The target is the acid stress chaperone HdeB from Nitrobacteraceae.

Target sequence: MRMSKLIAAMLAASLLAWSQAAAEDKMVVDMSKMTCGELTKLGFQDFAGVTMWLSGYYNASVRNTTIDLYQFAQAAKTVKDFCATSPRATVMSAAERALGIKMPRARS

Starting antibody Fv, numbered sequentially along each chain: VH: QVQLQQSGPDVVRPGVSVKISCKGSGYGNRIYFTHWVKQSHAKSLEWIGVILGLNGKTKYNQKFKGKAAITVDKSSSTAYLELARLTSEDSAIYYCASEIVLEFFTYWGQGTSVTVSS VL: DIVLTQSPATLSVTPGDSVSLSCRASQTVGTFLHWYQQKSHESPRLLIKYATESMSGIPSRFSGSGSGTDFTLSINSVETEDFGMYFCQQVLTPPPTFGAGTKLELK

Predicted complex (target, then binder):
């Protein structure tokens, strides 16, 4: 009986240390820092994923649940072309300047 | 490698309707638009409208509202253009052209000749 | 509707000549302008998309330039297979519209 509690305590301490290391080892991307240079190097599937995410992020901020895919494709092309000439700009700032919109920003 | 195959030529009398087909291959599971374009007598090109393959939603050139109806059969990846109440002004070559969303690239069919003969 | 004015209507040349085809839009279309070649009895062939982007397989003698309202298709050293019709198309403002075309023909 007492050996099982000691083993459980040692396993719990080991799992806690491993859990903290995994939390510090997150596989994250801060989309507010993604650059135009990174966007223009993406293949089709990743480009489509990023541009759709940006569209969703913006449209949520204006309470819009509909997407005209024809207009979306034109907007994506416009941002892609702006990014080709401004590789160090963030994609969010490129979308703001190329499309005349305001992207929501993270709070401090 | 999207490929578009259109139905063969039609010679029809004024006042009837005609339905042109555009069978696509190579779309895969991707979202696509199919456009229709009229090329009337000697090189004049006019955009008729577009259909979204995903859900059949359409946009038309105002000039063709009431004349043209665009539909799609999703199971066969085939778009259709129906032209109503034909007159000699409808005699033309009709093209379909498809694009995959975000590829920024357009694939053309071979064209379908429609001749309205009195 | 945006009107695209192509000039000249006909361009008569000798193989080896270098030529420029003009497309002028009635209002800005940004870079949303395409160039097509159409030979007799064929569907249009996309040469240049988005004003300057050459399609794969297009000979390097073809190039596009311009933005906004003034666009040019350049053919450096015309070949005999280049004779035919050339159309511009704007795709920014619905409805998409085409120019009336320039016929490139043997002098």

All structures and binding effects described here are predicted by computation, and none has been measured.

## Step 1

Heavy-chain F104I/light-chain E53R is predicted to be very harmful. In the starting design, heavy-chain F104 in CDR-H3 rests against target F47, A76 and K77, while light-chain E53 in CDR-L2 forms a salt bridge with target K77. The variant cannot be placed reliably on the target. Losing the aromatic ring or facing a lysine with another positive charge could each be responsible.

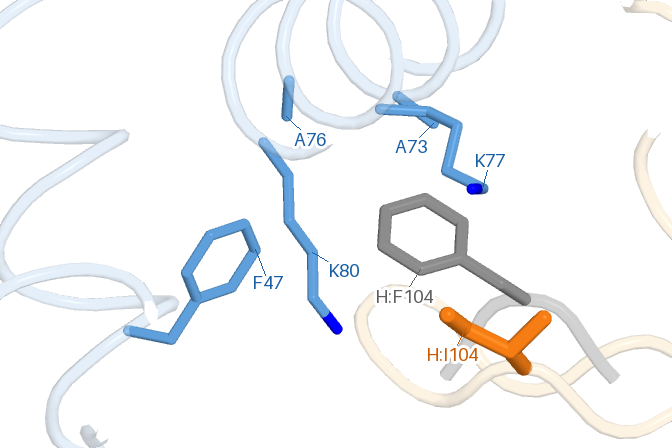
Heavy-chain F104I near target F47, A76 and K77, with the variant overlaid on the earlier pose (old side chain gray, new one orange, target residues blue). Dashes in these pictures mark polar contacts in a single prediction; the discussion ignores those that don't recur across predictions.

## Step 2

For heavy-chain F104Y/light-chain Y50S, the prediction is substantial harm. Light-chain Y50 in CDR-L2 lies against target K77, and serine is probably too short to keep that contact. Tyrosine at heavy-chain 104 retains the ring but adds a polar hydroxyl. No dependable pose emerges to distinguish the two effects.

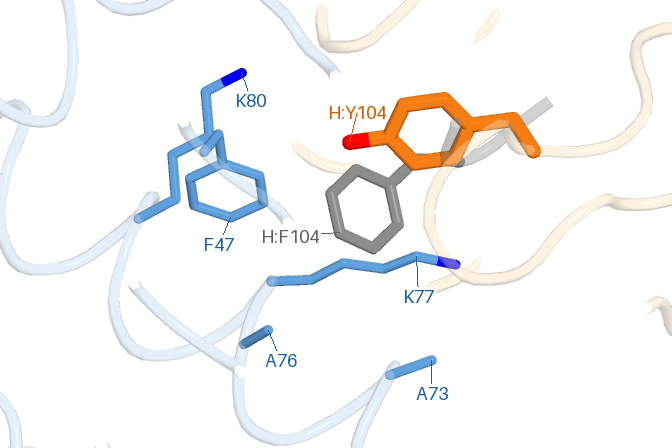
Heavy-chain F104Y beside target F47, A73, A76, K77 and K80.

## Step 3

Light-chain F32T alone is predicted to be severely harmful. The original phenylalanine in CDR-L1 lies against target Q74 and K77, and without it the binding pose becomes uncertain. A broad ring can cover the hydrocarbon portions of these long polar side chains, which a small threonine presumably cannot.

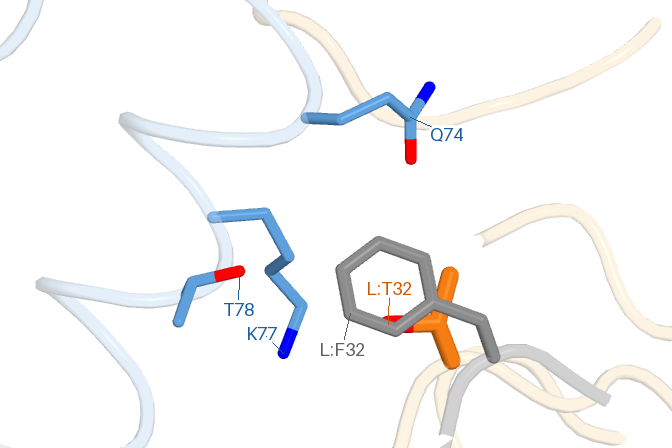
Light-chain F32T with target Q74, K77 and T78.

## Step 4

Heavy-chain F104Y, now on its own, is predicted to be harmful. The pose is again unreliable, so any explanation is tentative, but the surface around target F47 and A76 may lack room or a hydrogen-bond partner for the hydroxyl. The larger loss in step 2 suggests that light-chain Y50S carried an additional cost.

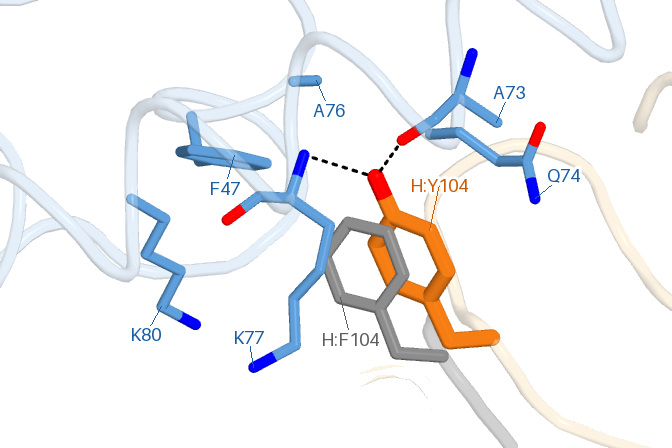
Heavy-chain F104Y among target F47, A73, Q74, A76, K77 and K80.

## Step 5

Combining heavy-chain E99D/light-chain V91L is predicted to do considerable harm. Heavy-chain E99 in CDR-H3 only grazes target Y70, and light-chain V91 in CDR-L3 makes a backbone hydrogen bond to target Q74. Both replacements conserve chemistry, yet the variant has no trustworthy pose. Altered side-chain lengths might disturb the loops, though the contacts do not establish this.

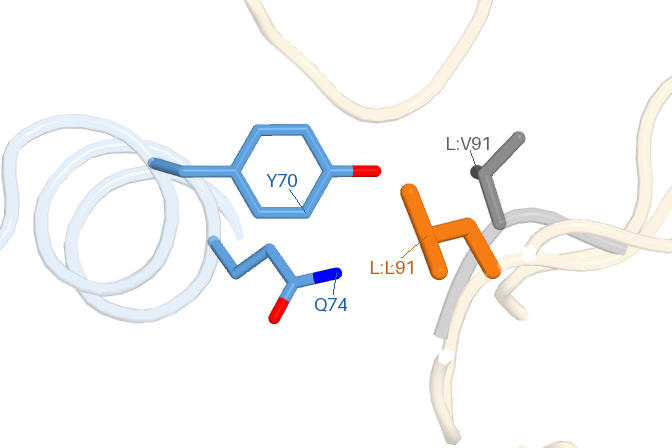
Light-chain V91L near target Y70 and Q74, superimposed on the earlier pose.

## Step 6

Heavy-chain F33P/L102P is predicted to be highly harmful. Heavy-chain F33 in CDR-H1 covers target L69 and Y70, while heavy-chain L102 in CDR-H3 nestles against target F47, A48, F72 and A73. Proline offers less nonpolar surface and restricts the backbone, so either replacement could explain why the variant cannot be positioned with confidence.

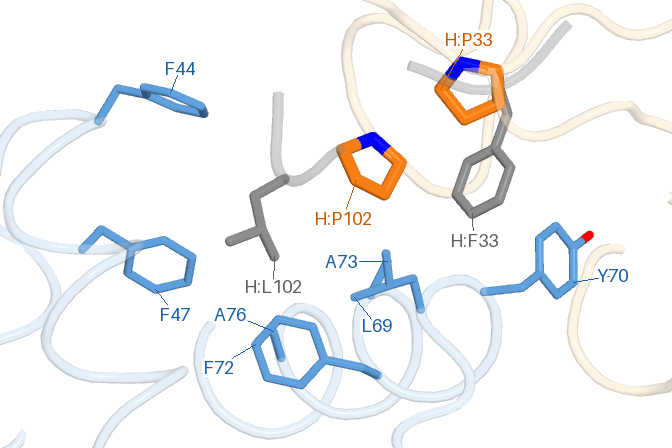
Heavy-chain F33P/L102P overlaid on the earlier pose, with target residues including F47, L69, Y70 and F72.

## Step 7

With heavy-chain I100G/light-chain L92F, the predicted effect is very harmful. Heavy-chain I100 in CDR-H3 just reaches target F44, and the backbone of light-chain L92 in CDR-L3 hydrogen-bonds to target Q74. The variant's pose is unresolved. Glycine may loosen its loop, or phenylalanine may crowd the interface. The starting sequence remains the best design so far.

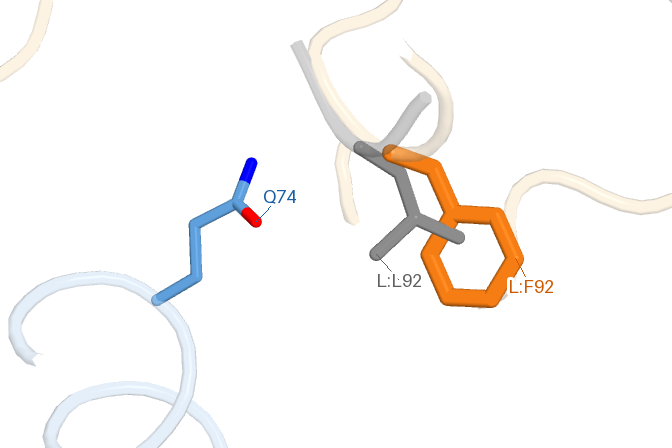
Light-chain L92F beside target Q74, with the variant mapped onto the earlier pose.

## Step 8

Heavy-chain R30K/light-chain M55V is predicted to be helpful. Heavy-chain R30 in CDR-H1 has no persistent target contact, whereas lysine lies against target F44, plausibly through its flexible hydrocarbon segment. Light-chain position 55 in CDR-L2 makes no lasting target contact with either residue. The new contact could explain the gain, but an indirect contribution from valine cannot be excluded. Both replacements are carried forward.

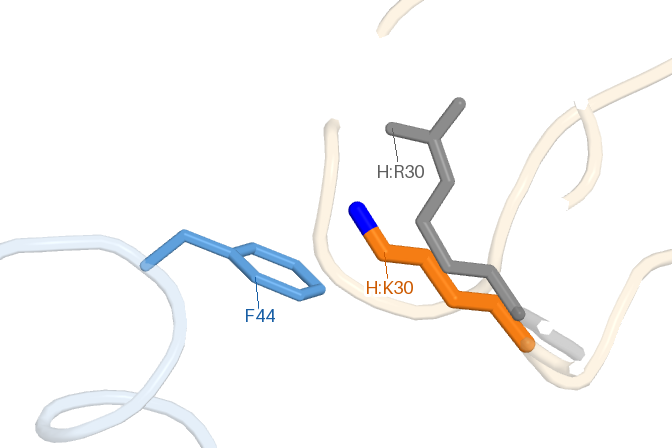
Heavy-chain R30K next to target F44.

## Step 9

Heavy-chain E103D/light-chain G30R is predicted to be harmless, with no clear benefit. Shortening heavy-chain E103 in CDR-H3 reduces its contact with target F44 to a graze, while heavy-chain I100 settles against that ring. The new light-chain arginine in CDR-L1 hydrogen-bonds to target T78, which glycine did not contact. Such a bond may add little if it merely replaces bonds to water. Neither replacement is kept.

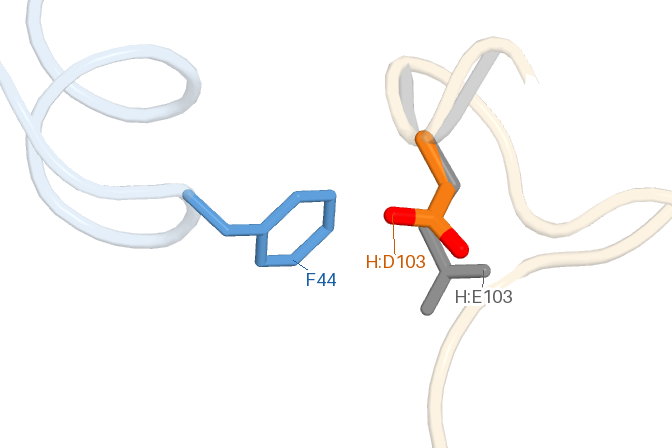
Heavy-chain E103D alongside target F44.

## Step 10

The single replacement light-chain P96V is predicted to be helpful. Both proline and valine at this CDR-L3 position only brush target Y70, but the backbone of light-chain V91 gains a hydrogen bond to that tyrosine. Removing proline's constraint may let the loop fit more closely. This variant becomes the best design so far.

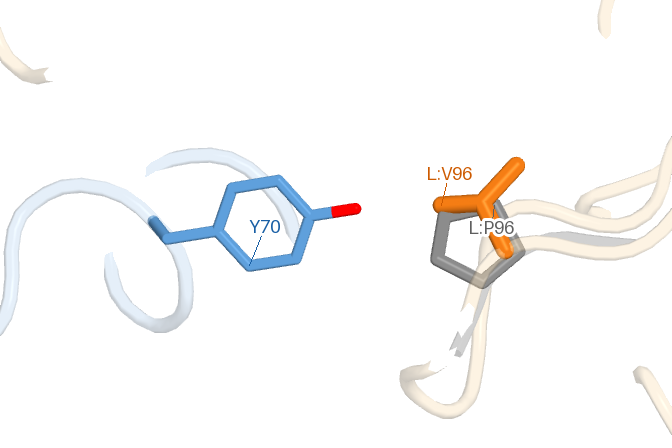
Light-chain P96V near target Y70.

## Step 11

Light-chain T52S/V91H is predicted to be harmful. Light-chain position 52 in CDR-L2 has no stable target contact before or after, and histidine keeps valine's backbone hydrogen bonds to target Y70 and Q74. The contacts therefore leave the loss unexplained. Together with step 5, it hints that larger side chains fit poorly at light-chain 91, although neither step isolates that position.

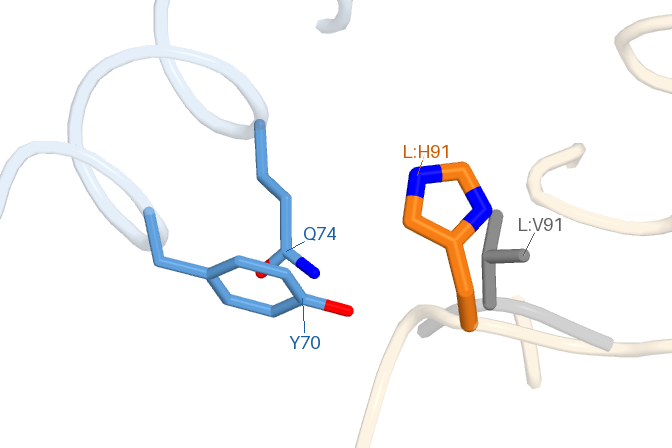
Light-chain V91H with target Y70 and Q74.

## Step 12

Taken alone, heavy-chain E103D is predicted to be harmless. As in step 9, aspartate largely withdraws from target F44 and heavy-chain I100 makes fuller contact, perhaps in compensation. The similar outcomes suggest that light-chain G30R added little. The best design so far retains glutamate.

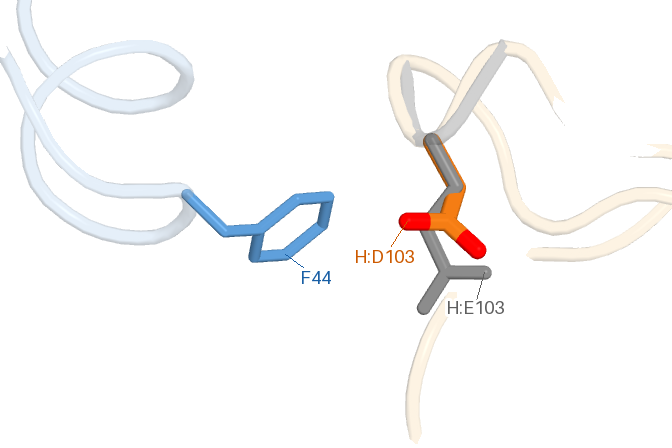
Heavy-chain E103D and target F44.

## Step 13

For light-chain E53D/P94L, the predicted effect is helpful. Aspartate preserves the salt bridge to target K77 and, like glutamate, sits near the negative charge of target D81. In CDR-L3, light-chain L94 lies against target Y70, which proline scarcely reached, and heavy-chain I100 closes on target F44. Better nonpolar packing is a plausible cause, but neither replacement can be credited separately. Both enter the best design so far.

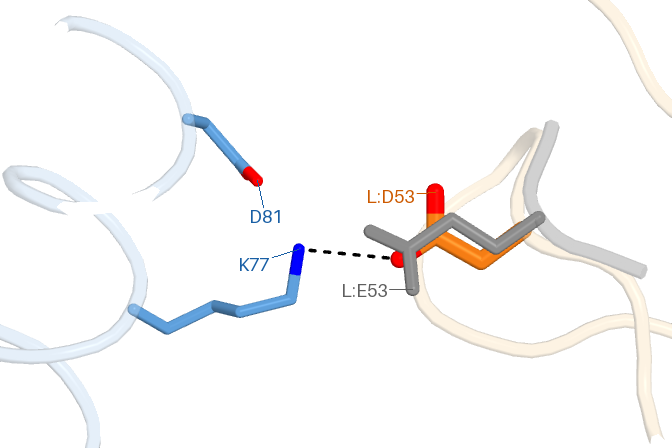
Light-chain E53D with target K77 and D81.

## Step 14

Heavy-chain F104N is predicted to be harmful. In the best design so far, phenylalanine spans target F47, A76, K77 and K80, whereas asparagine retains only a faint contact with target K77. Heavy-chain L102 also takes over from heavy-chain I100 against target F44. With the isoleucine and tyrosine variants, this suggests that the site prefers a broad, wholly nonpolar ring.

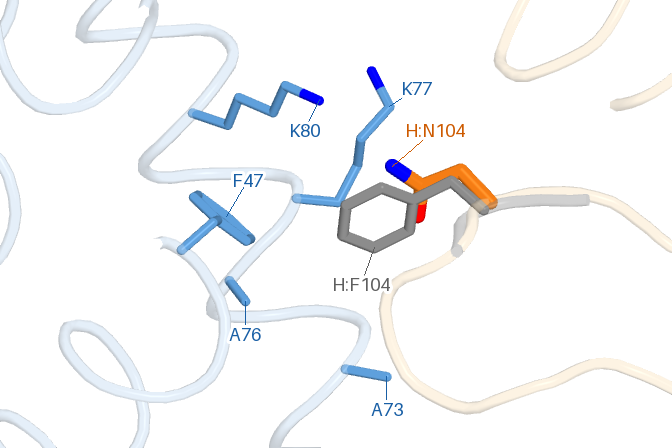
Heavy-chain F104N facing target F47, A73, A76, K77 and K80.

## Step 15

Heavy-chain L102V/light-chain L92E is predicted to cause major harm. Valine keeps leucine's contacts with target F47, A48 and F72 and adds target F44, while heavy-chain V101 reaches target F72. The light-chain glutamate keeps the backbone hydrogen bond to target Q74. These contacts do not account for the loss. Valine may fill the site less snugly, or the new charge may be costly to shield from water.

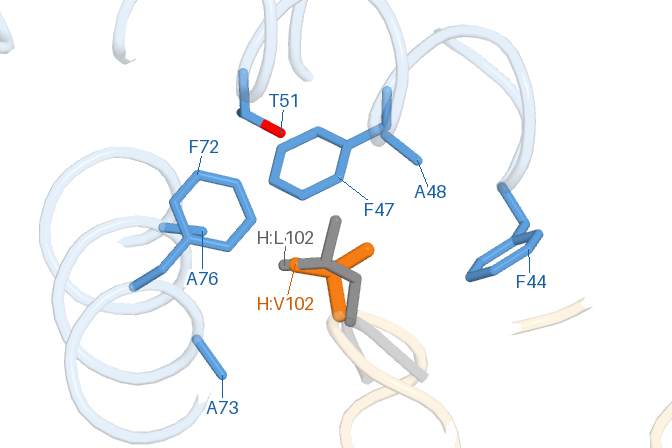
Heavy-chain L102V among target residues including F44, F47, A48 and F72.

## Step 16

Heavy-chain I100Y/light-chain Y50E is predicted to be strongly harmful. The heavy-chain tyrosine loses isoleucine's contact with target F44, and the light-chain glutamate trades packing against target K77 for a salt bridge with target K80. The pose shifts: heavy-chain L102 reaches target F44, but heavy-chain K30 leaves it, and heavy-chain F104 separates from target F47 and A76. The new salt bridge apparently cannot offset the lost packing, whichever replacement drives the shift.

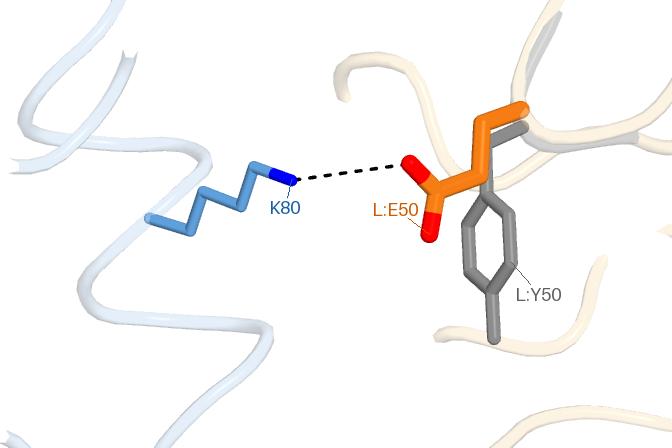
Light-chain Y50E near target K80, with the earlier binder overlaid on the new pose.

## Final design and target preferences

The best design overall comes from step 13 and carries heavy-chain R30K and light-chain E53D/M55V/P94L/P96V. It has a confidently modelled interface and is predicted to bind far better than the starting design.

Final sequence: VH: QVQLQQSGPDVVRPGVSVKISCKGSGYGNKIYFTHWVKQSHAKSLEWIGVILGLNGKTKYNQKFKGKAAITVDKSSSTAYLELARLTSEDSAIYYCASEIVLEFFTYWGQGTSVTVSS VL: DIVLTQSPATLSVTPGDSVSLSCRASQTVGTFLHWYQQKSHESPRLLIKYATDSVSGIPSRFSGSGSGTDFTLSINSVETEDFGMYFCQQVLTLPVTFGAGTKLELK

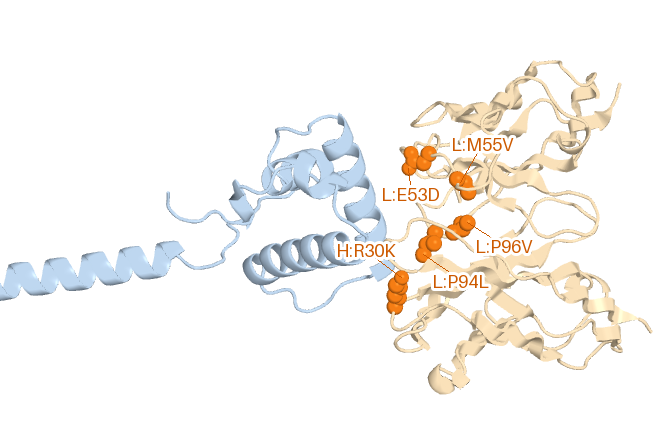
The final complex, with the target in pale blue, the binder in pale orange and side chains that differ from the start as orange spheres.

The predictions favor close nonpolar packing against the target's helices. Heavy-chain F104 and L102 cover the patch around target F47, with phenylalanine preferred at 104 over tyrosine or asparagine. Target F44 is met by heavy-chain I100 and K30, and by heavy-chain 103, where either acidic residue serves. Heavy-chain I31, F33 and L52 and light-chain L94 supply hydrophobic cover for the surface formed by target L69 and Y70.

Around target K77, the favored arrangement has aromatic rings at light-chain 32 and 50 and an acid at light-chain 53, while heavy-chain K59 pairs with target D68. The backbone at light-chain 91 and 92 supplies hydrogen bonds around target Y70 and Q74, with valine preferred over proline at light-chain 96.

The predictions most directly discourage shrinking light-chain F32 or making heavy-chain F104 polar. Paired replacements also argue, less conclusively, against prolines at heavy-chain 33 and 102, larger residues at light-chain 91, a positive charge at light-chain 53, and giving up established packing for a new salt bridge.